The target, an acyltransferase from Campylobacter fetus (possibly one domain of it): MEISRVQIGDNSEAAMGMHVIDDSDNEKCQLIIGKNVSIAAGATFVCCSEPSFSVNLKEISYVKENLIKKSTITIGDDTWIGANTTILPGVKIGKFCIIGAGSIVTKDVDDFSIAVGVPAKVIRKLKLTSSNKMYNYE

The starting design, a 76-residue minibinder: SHYPRIYTLSAYDPDGRPARIKLKELKKYLKRALEIIDRERRERGGPEEGEVLSARVEAKVEDGSILYLDVIRIDV

Computed backbone of the complex, before any changes:
Amino acid sequence: MEISRVQIGDNSEAAMGMHVIDDSDNEKCQLIIGKNVSIAAGATFVCCSEPSFSVNLKEISYVKENLIKKSTITIGDDTWIGANTTILPGVKIGKFCIIGAGSIVTKDVDDFSIAVGVPAKVIRKLKLTSSNKMYNYE
Amino acid sequence: SHYPRIYTLSAYDPDGRPARIKLKELKKYLKRALEIIDRERRERGGPEEGEVLSARVEAKVEDGSILYLDVIRIDV
Repeated sequence: MEISRVQIGDNSEAAMGMHVIDDSDNEKCQLIIGKNVSIAAGATFVCCSEPSFSVNLKEISYVKENLIKKSTITIGDDTWIGANTTILPGVKIGKFCIIGAGSIVTKDVDDFSIAVGVPAKVIRKLKLTSSNKMYNYE
Repeated sequence: SHYPRIYTLSAYDPDGRPARIKLKELKKYLKRALEIIDRERRERGGPEEGEVLSARVEAKVEDGSILYLDVIRIDV
């Protein structure tokens, strides 16, 4: 893990058992986490994925070209990552999102979304109203 | 050749109970833990497949309390 490739905003916090999966090369994997992010127990950030010992499978063109990924994960401000979730390589989760516990996030999640399931799907959008208080912690 | 690495990051209070940790604190003390792990790897002469490496770092966090950060690395 190359620590200089991990960016973290203020007031973001994690519970126990946070997993980060990268490879020995680690040059293309970045983890960018905004401010006011809550990461519940057992969340997994998959920055790379490849089949090391499936030596014949990994030479199939479709697998090599589309399924072996080393890409940045981005978590937007004020997002809540539920317990035992898995975030796949290259996924961008927006600001003010809730990712339900046990979800596998395979695609980007737009701002102000509640997403759940395997694969995660947006089930509700959130809205800020004029009565909402906004905090900026430094 | 390349191989996957799995990092597991956990904070505990002095009573051994799971604790939450600010990610900026985690990053600061993770750097120290990874330096310990990397030094031990170099002294052994390189990676072995399936090897489990670990470090525990005492973290004095922003409010003055003590947490213990456990970092486990598995070379798959």

The binder's first strand pairs with the target strand running from G17 to D22. A binder loop follows target N11 to M16, and the first helix lies against target I3 and I8. All structures and outcomes here come from computing and comparing predicted interfaces, not from measurement. Each round makes substitutions in the best binder so far, the parent sequence, which is replaced only when a variant improves on it.

## Round 1

Q: Binder Y3 grazes target D22 to S24 and S52; K27 rests on target I3 and I8 and hydrogen-bonds to V6's backbone. Does Y3→K/K27→L weaken the predicted interaction?

A: No, it is essentially unaffected, and the parent stays. L27 lies against target I3, V6 and I8, so nonpolar contact may offset the lost hydrogen bond.

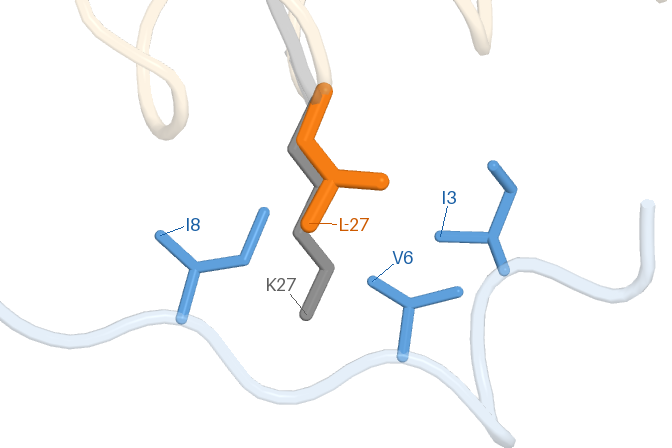
K27→L beside target I3, V6 and I8, with the old side chain gray, the new one orange and target residues blue. Here and below, any dashes link polar atoms that lie close in one sampled model; only those that persist from model to model count as bonds in the text.

## Round 2

Q: In the helix, L23 nestles among target I8, S12 to A14 and I33, while L30 meets target M1 and I3. What would you anticipate from L23→M/L30→I?

A: A large predicted decline. No reliable pose emerges. Both replacements are hydrophobic, so shape probably matters at one or both positions.

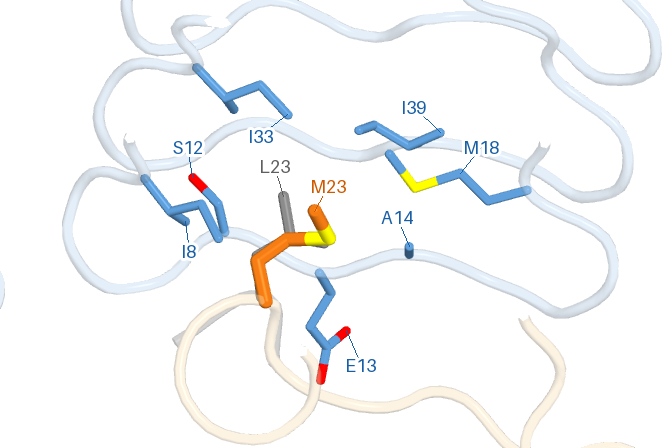
L23→M among target I8, A14, M18 and I33.

## Round 3

Q: Binder strand residue I6 touches target I21, and loop residue R20 forms a salt bridge with target E13. Does I6→V/R20→Y improve complementarity?

A: No, predicted binding worsens sharply, and the binder cannot be placed with confidence. Tyrosine cannot replace the charge pair, a plausible cause, though valine may contribute.

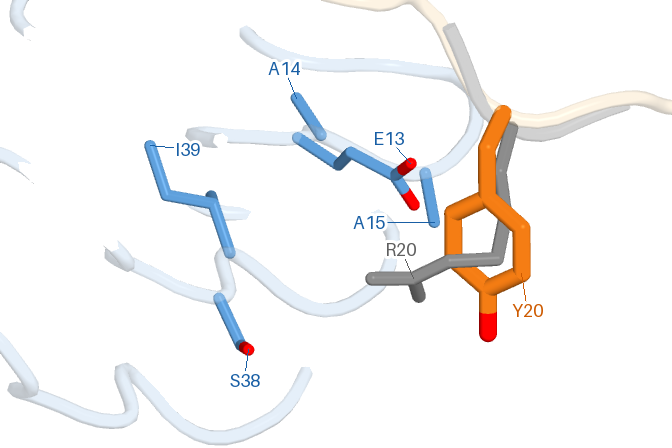
R20→Y near target E13, A14 and A15.

## Round 4

Q: On the binder strand, L9 makes backbone hydrogen bonds with target G17 and M18, and S10 contacts target M16 and G17. Would skipping L9→F/S10→N mean missing a better binder?

A: Yes, it is predicted to bind better and becomes the parent. F9 keeps the backbone bonds and adds contact with target M1, M18 and V20, while N10 preserves serine's contacts. Elsewhere, binder Y12, L23 and L34 gain target M16, M18 and I3, respectively. The ring plausibly fills a hydrophobic patch, although neither substitution is tested alone.

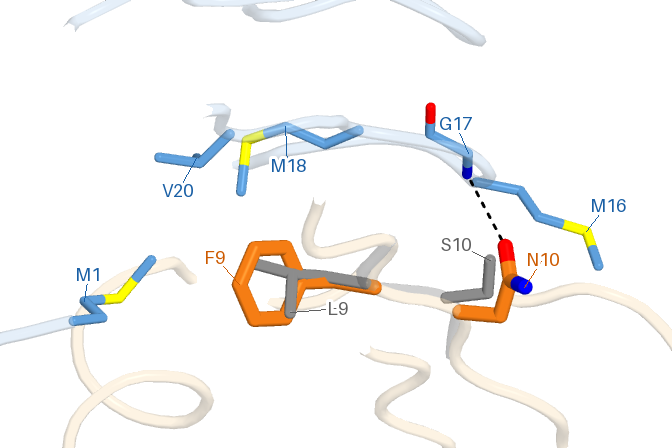
L9→F/S10→N with target M1, M16, G17, M18 and V20.

## Round 5

Q: Binder Y3 now hydrogen-bonds with target S24, and R5 holds target D22 through both backbone pairing and a salt bridge. Does Y3→K/R5→Y affect binding?

A: It seems to: predicted binding weakens greatly, with no dependable pose. Losing the salt bridge while disturbing the adjoining loop may unfasten this end of the strand.

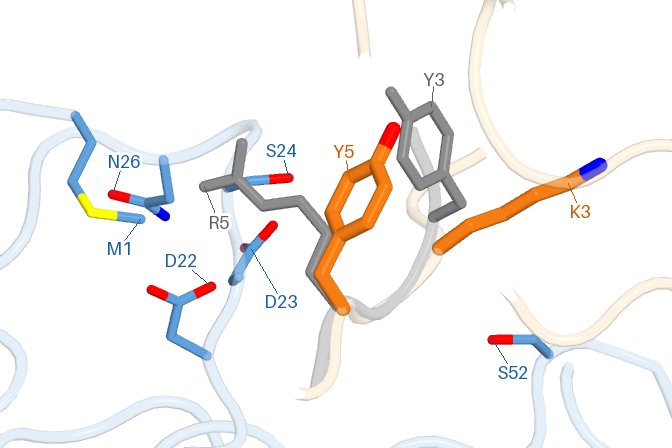
Y3→K/R5→Y near target D22, D23 and S24.

## Round 6

Q: Binder P4, just before the strand, only brushes target D22, D23 and S52; R5 engages target D22 to S24. Does P4→R/R5→Y weaken the predicted interaction?

A: Yes, severely. R4 gains salt bridges to target D23 and E50, but the bridge to D22 goes, and binder I6 and Y7 lose target I21 and M1. The new charge pairs apparently cannot repay a disturbed strand.

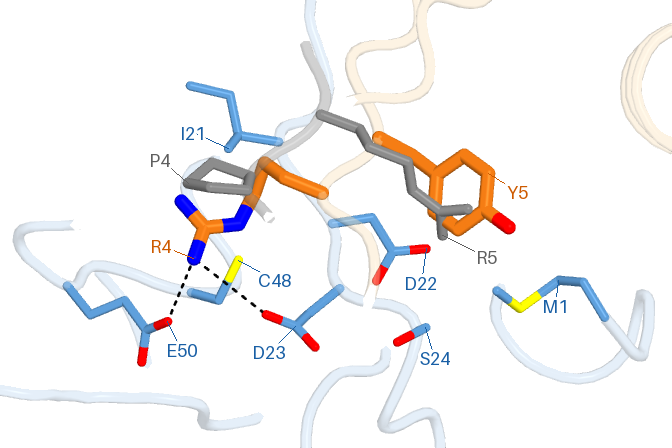
P4→R/R5→Y with target D22, D23, C48 and E50.

## Round 7

Q: Binder R5 pairs its charge with target D22, and F9 covers target M1, M18 and V20. What would you expect of R5→E/F9→V?

A: A steep decline in modelled binding, leaving the pose uncertain. Glutamate would face an acidic stretch, and valine offers the hydrophobic patch much less surface; either could be responsible.

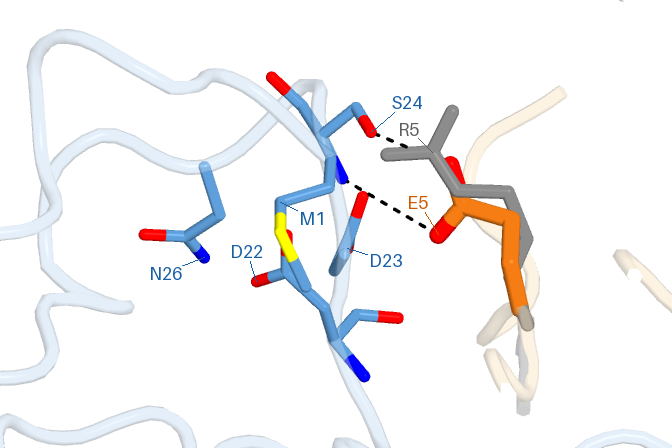
R5→E near target D22, D23 and S24.

## Round 8

Q: Binder I6 leans on target I21, and L30 on target I3. Does I6→T/L30→M make for a better fit?

A: No, computed binding is far worse. Both contacts survive and M30 also reaches target M1, while binder Y3 loses target S24. Threonine may suit its nonpolar neighbor poorly, but the contacts do not explain so large a drop.

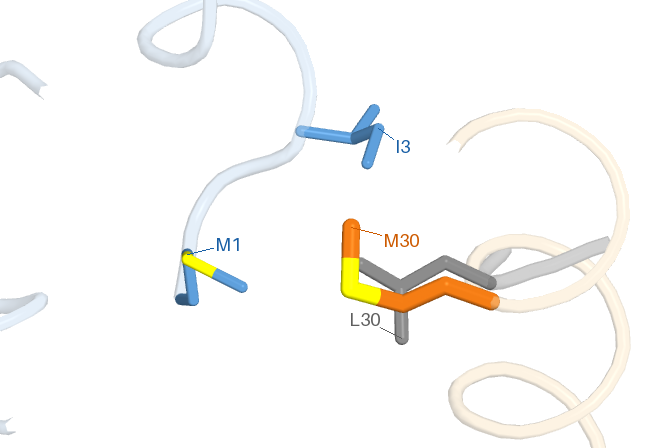
L30→M beside target M1 and I3.

## Round 9

Q: The binder's terminal S1 skims target S24, while L23 sits among target I8, A14, M18 and I33. Would dropping S1→T/L23→Q cost us a better binder?

A: No, predicted binding falls heavily, and no convincing pose remains. A polar amide in that hydrophobic pocket seems likelier to be the trouble than the mild change at the terminus.

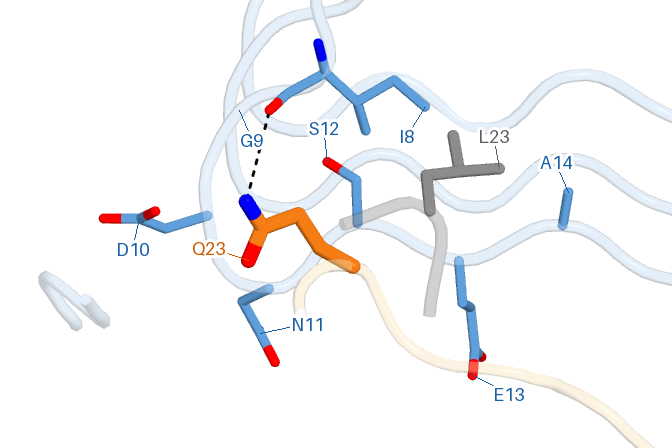
L23→Q with target I8 through A14.

## Round 10

Q: In the binder's loops, H2 touches target D25, and E49 currently has no lasting partner. Does H2→P/E49→R affect binding?

A: It seems to: predicted binding improves, and this becomes the parent. P2 retains target D25, and R49 lies against target F53. Proline may steady the terminus, and arginine's flat end suits an aromatic ring, but their contributions cannot be separated.

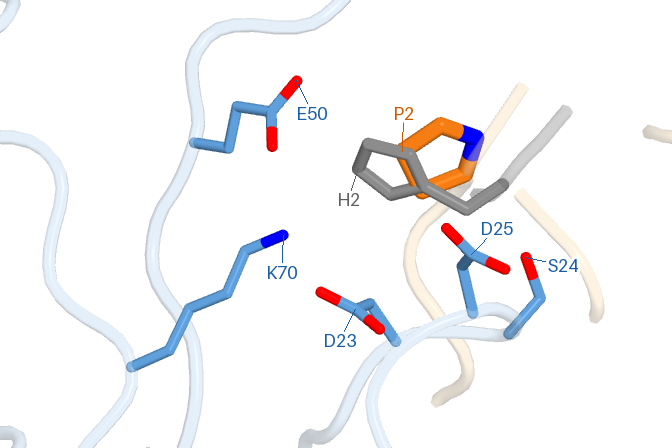
H2→P near target D23, S24 and D25.

## Round 11

Q: Binder P2 meets target D25, and F9 occupies the patch of target M1, M18 and V20. Does P2→K/F9→E weaken the modelled interaction?

A: Yes, drastically, and the binder finds no trustworthy placement. Burying a carboxylate among nonpolar side chains is probably costly, although losing proline could also matter.

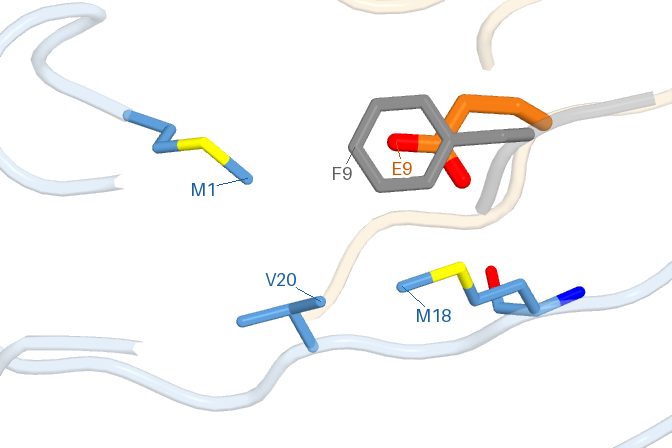
F9→E against target M1, M18 and V20.

## Round 12

Q: Binder helix residue L26 hardly reaches target M18, and terminal V76 makes no consistent contact. What do you anticipate from L26→M/V76→I?

A: A predicted decline. Neither new side chain engages more closely. Binder S1 and P4 gain target D25 and C48, while Y3 loses target S24; these scattered shifts offer no clear explanation.

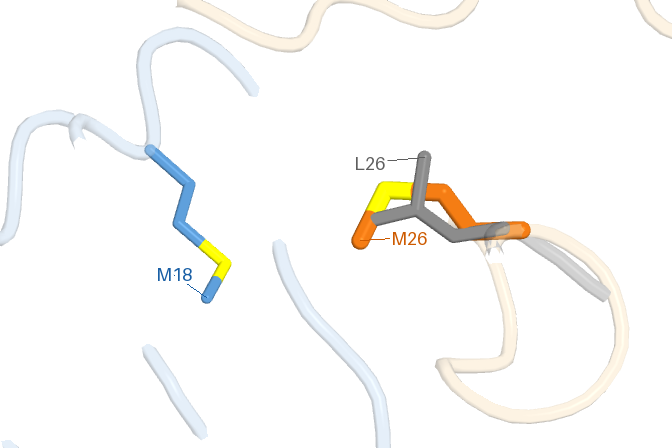
L26→M beside target M18.

## Round 13

Q: Binder L23 fills the pocket around target I8, M18 and I33, and K31, farther along the helix, touches target I3. Does L23→G/K31→Y improve complementarity?

A: No, predicted binding is much worse, without a credible pose. Glycine would empty the pocket and could loosen the helix; tyrosine's share is unknown.

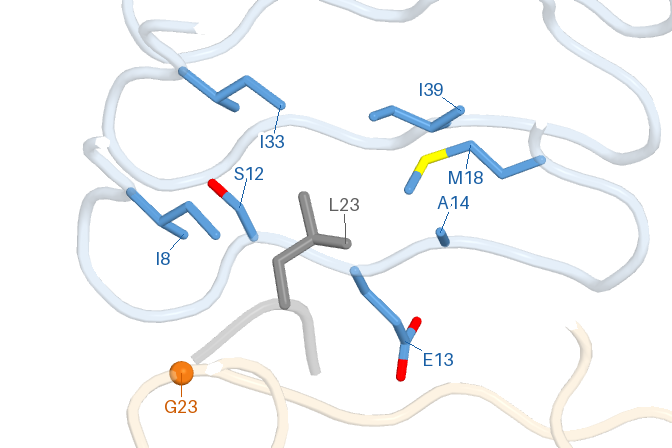
L23→G, laid onto the parent's pose, among target I8, A14, M18 and I33.

## Round 14

Q: Binder P2 rests on target D25, while R5 pairs with target D22's backbone and lies along D23 and S24. Would leaving out P2→V/R5→Y mean missing a better binder?

A: No, binding is predicted to decline. V2 only grazes the target loop, and Y5 keeps the backbone pairing but loses target D23. A looser hold on this acidic loop is a reasonable inference.

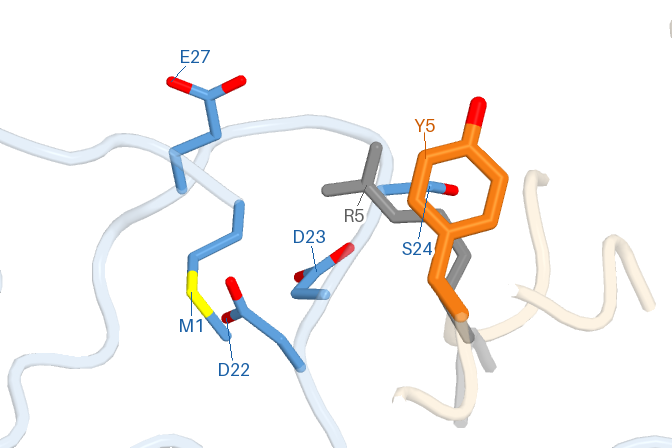
R5→Y near target D22, D23 and S24.

## Round 15

Q: Binder Y3 hydrogen-bonds to target S24, and R5 contacts target D22 to S24. Does Y3→K/R5→H make a difference to binding?

A: It seems to: computed binding weakens. K3 gives up target S24, and H5 keeps only the backbone bond to target D22. Again, reduced contact with this loop may be the cause.

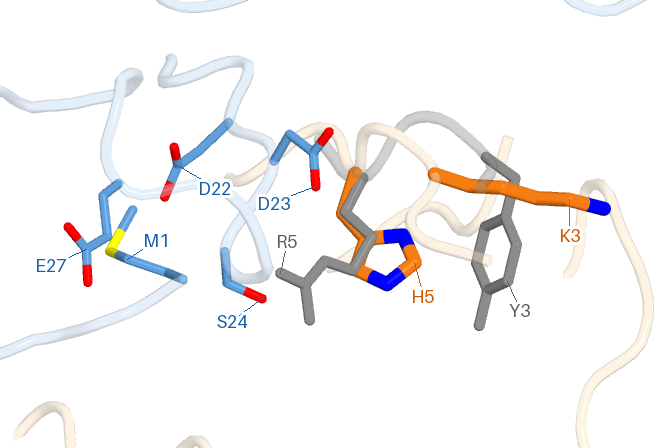
Y3→K/R5→H with target D22, D23 and S24.

## Round 16

Q: Binder I6 touches target I21; K27 meets target I3 and I8 and bonds to V6's backbone. Does I6→K/K27→L weaken the predicted interaction?

A: No, it tightens, giving a new parent. K6 spans target H19 and I21, and L27 rests on target I3 and V6. Binder Y3 trades target S24 for S52, and P4 gains target C48. Lysine's long hydrocarbon stem may cover the strand better. K27→L brings no gain in round 1, but its partner differs there, so the credit stays shared.

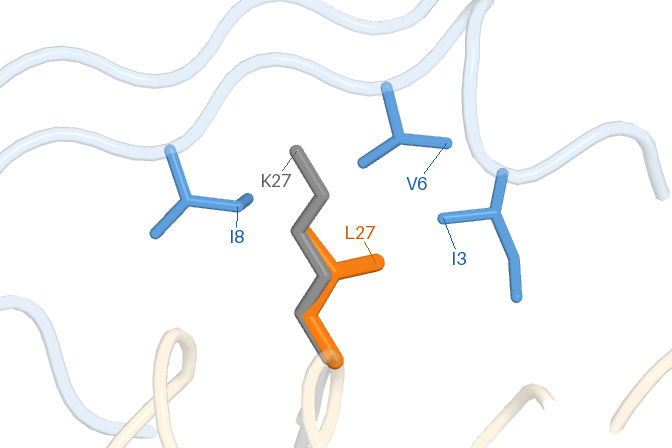
K27→L beside target I3, V6 and I8.

## Round 17

Q: Binder P4 now sits against target C48, and R5 keeps just its backbone bond to target D22. What would you expect from P4→R/R5→Y on this parent?

A: A large decline in predicted binding. R4 forms a salt bridge with target E50 and a hydrogen bond with S52, but binder K6 loses target I21, and Y7 its hydrogen bond to target M1. As in round 6, replacing proline may unsettle the following strand.

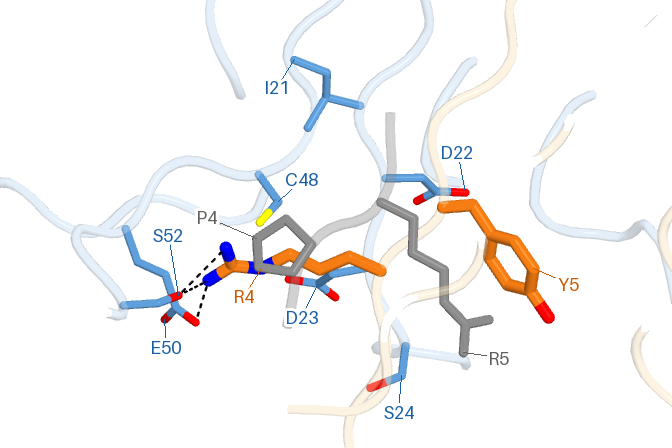
P4→R/R5→Y with target D22, C48, E50 and S52.

## Round 18

Q: Binder Y3 lies against target S52, and R5 holds target D22 by backbone alone. Does Y3→K/R5→Y improve complementarity here?

A: No, predicted binding is about unchanged, and the parent stays. K3 brushes target S52, and Y5 preserves the backbone bond. Unlike in round 5, there is no D22 salt bridge or S24 hydrogen bond to lose on the target, which may explain the tolerance.

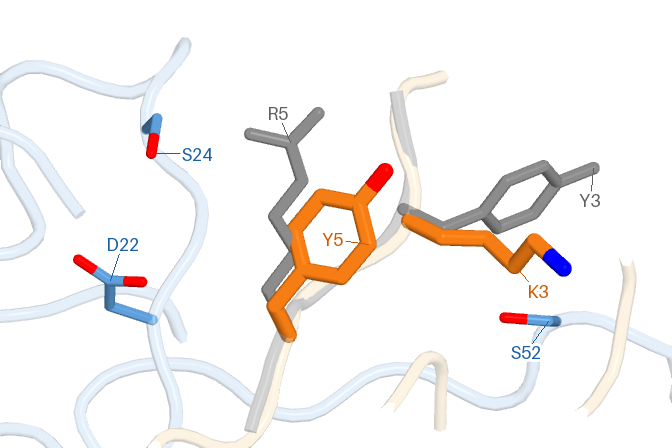
Y3→K/R5→Y near target D22, S24 and S52.

## What this target wants

The best design carries L9→F/S10→N, H2→P/E49→R and I6→K/K27→L. It is predicted to bind far better than the start, with a confidently modelled interface.

Its sequence: SPYPRKYTFNAYDPDGRPARIKLKELLKYLKRALEIIDRERRERGGPERGEVLSARVEAKVEDGSILYLDVIRIDV

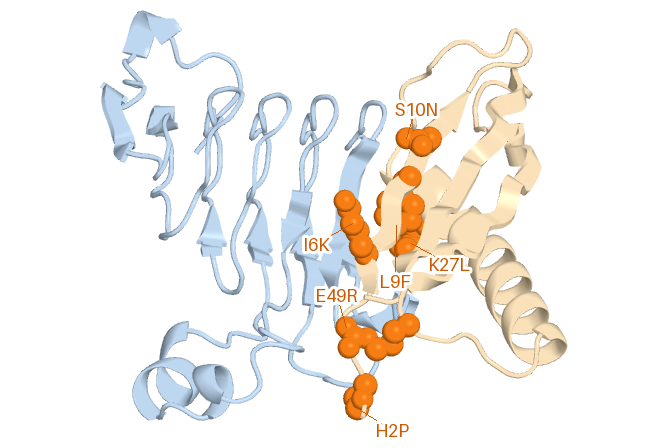
The final complex, with the target pale blue, the binder pale orange and side chains that differ from the start as orange spheres.

The predictions favor a binder strand whose positions 5, 7 and 9 pair with the target's backbone, supported by two hydrophobic anchors: an aromatic ring at 9 against target M1, M18 and V20, and leucine at 23 beside target I8, A14 and I33. Binder L27, L30, K31 and L34 gather nonpolar surface around target I3. Binder R20 and K22 supply positive charge for target E13, as K24 does for target D10. At the edges, the favored design has proline at 2 and 4, a long side chain at 6, and arginine at 49 against target F53.

Because substitutions always come in pairs, the warnings are inferences. The predictions disfavor a small or charged residue at binder position 9; methionine, glutamine or glycine at 23; losing the charge at 20; and arginine at 4, despite its new salt bridges. Positions 3 and 5 tolerate change only on a parent where they contribute few contacts, so judge each substitution against the interface it inherits.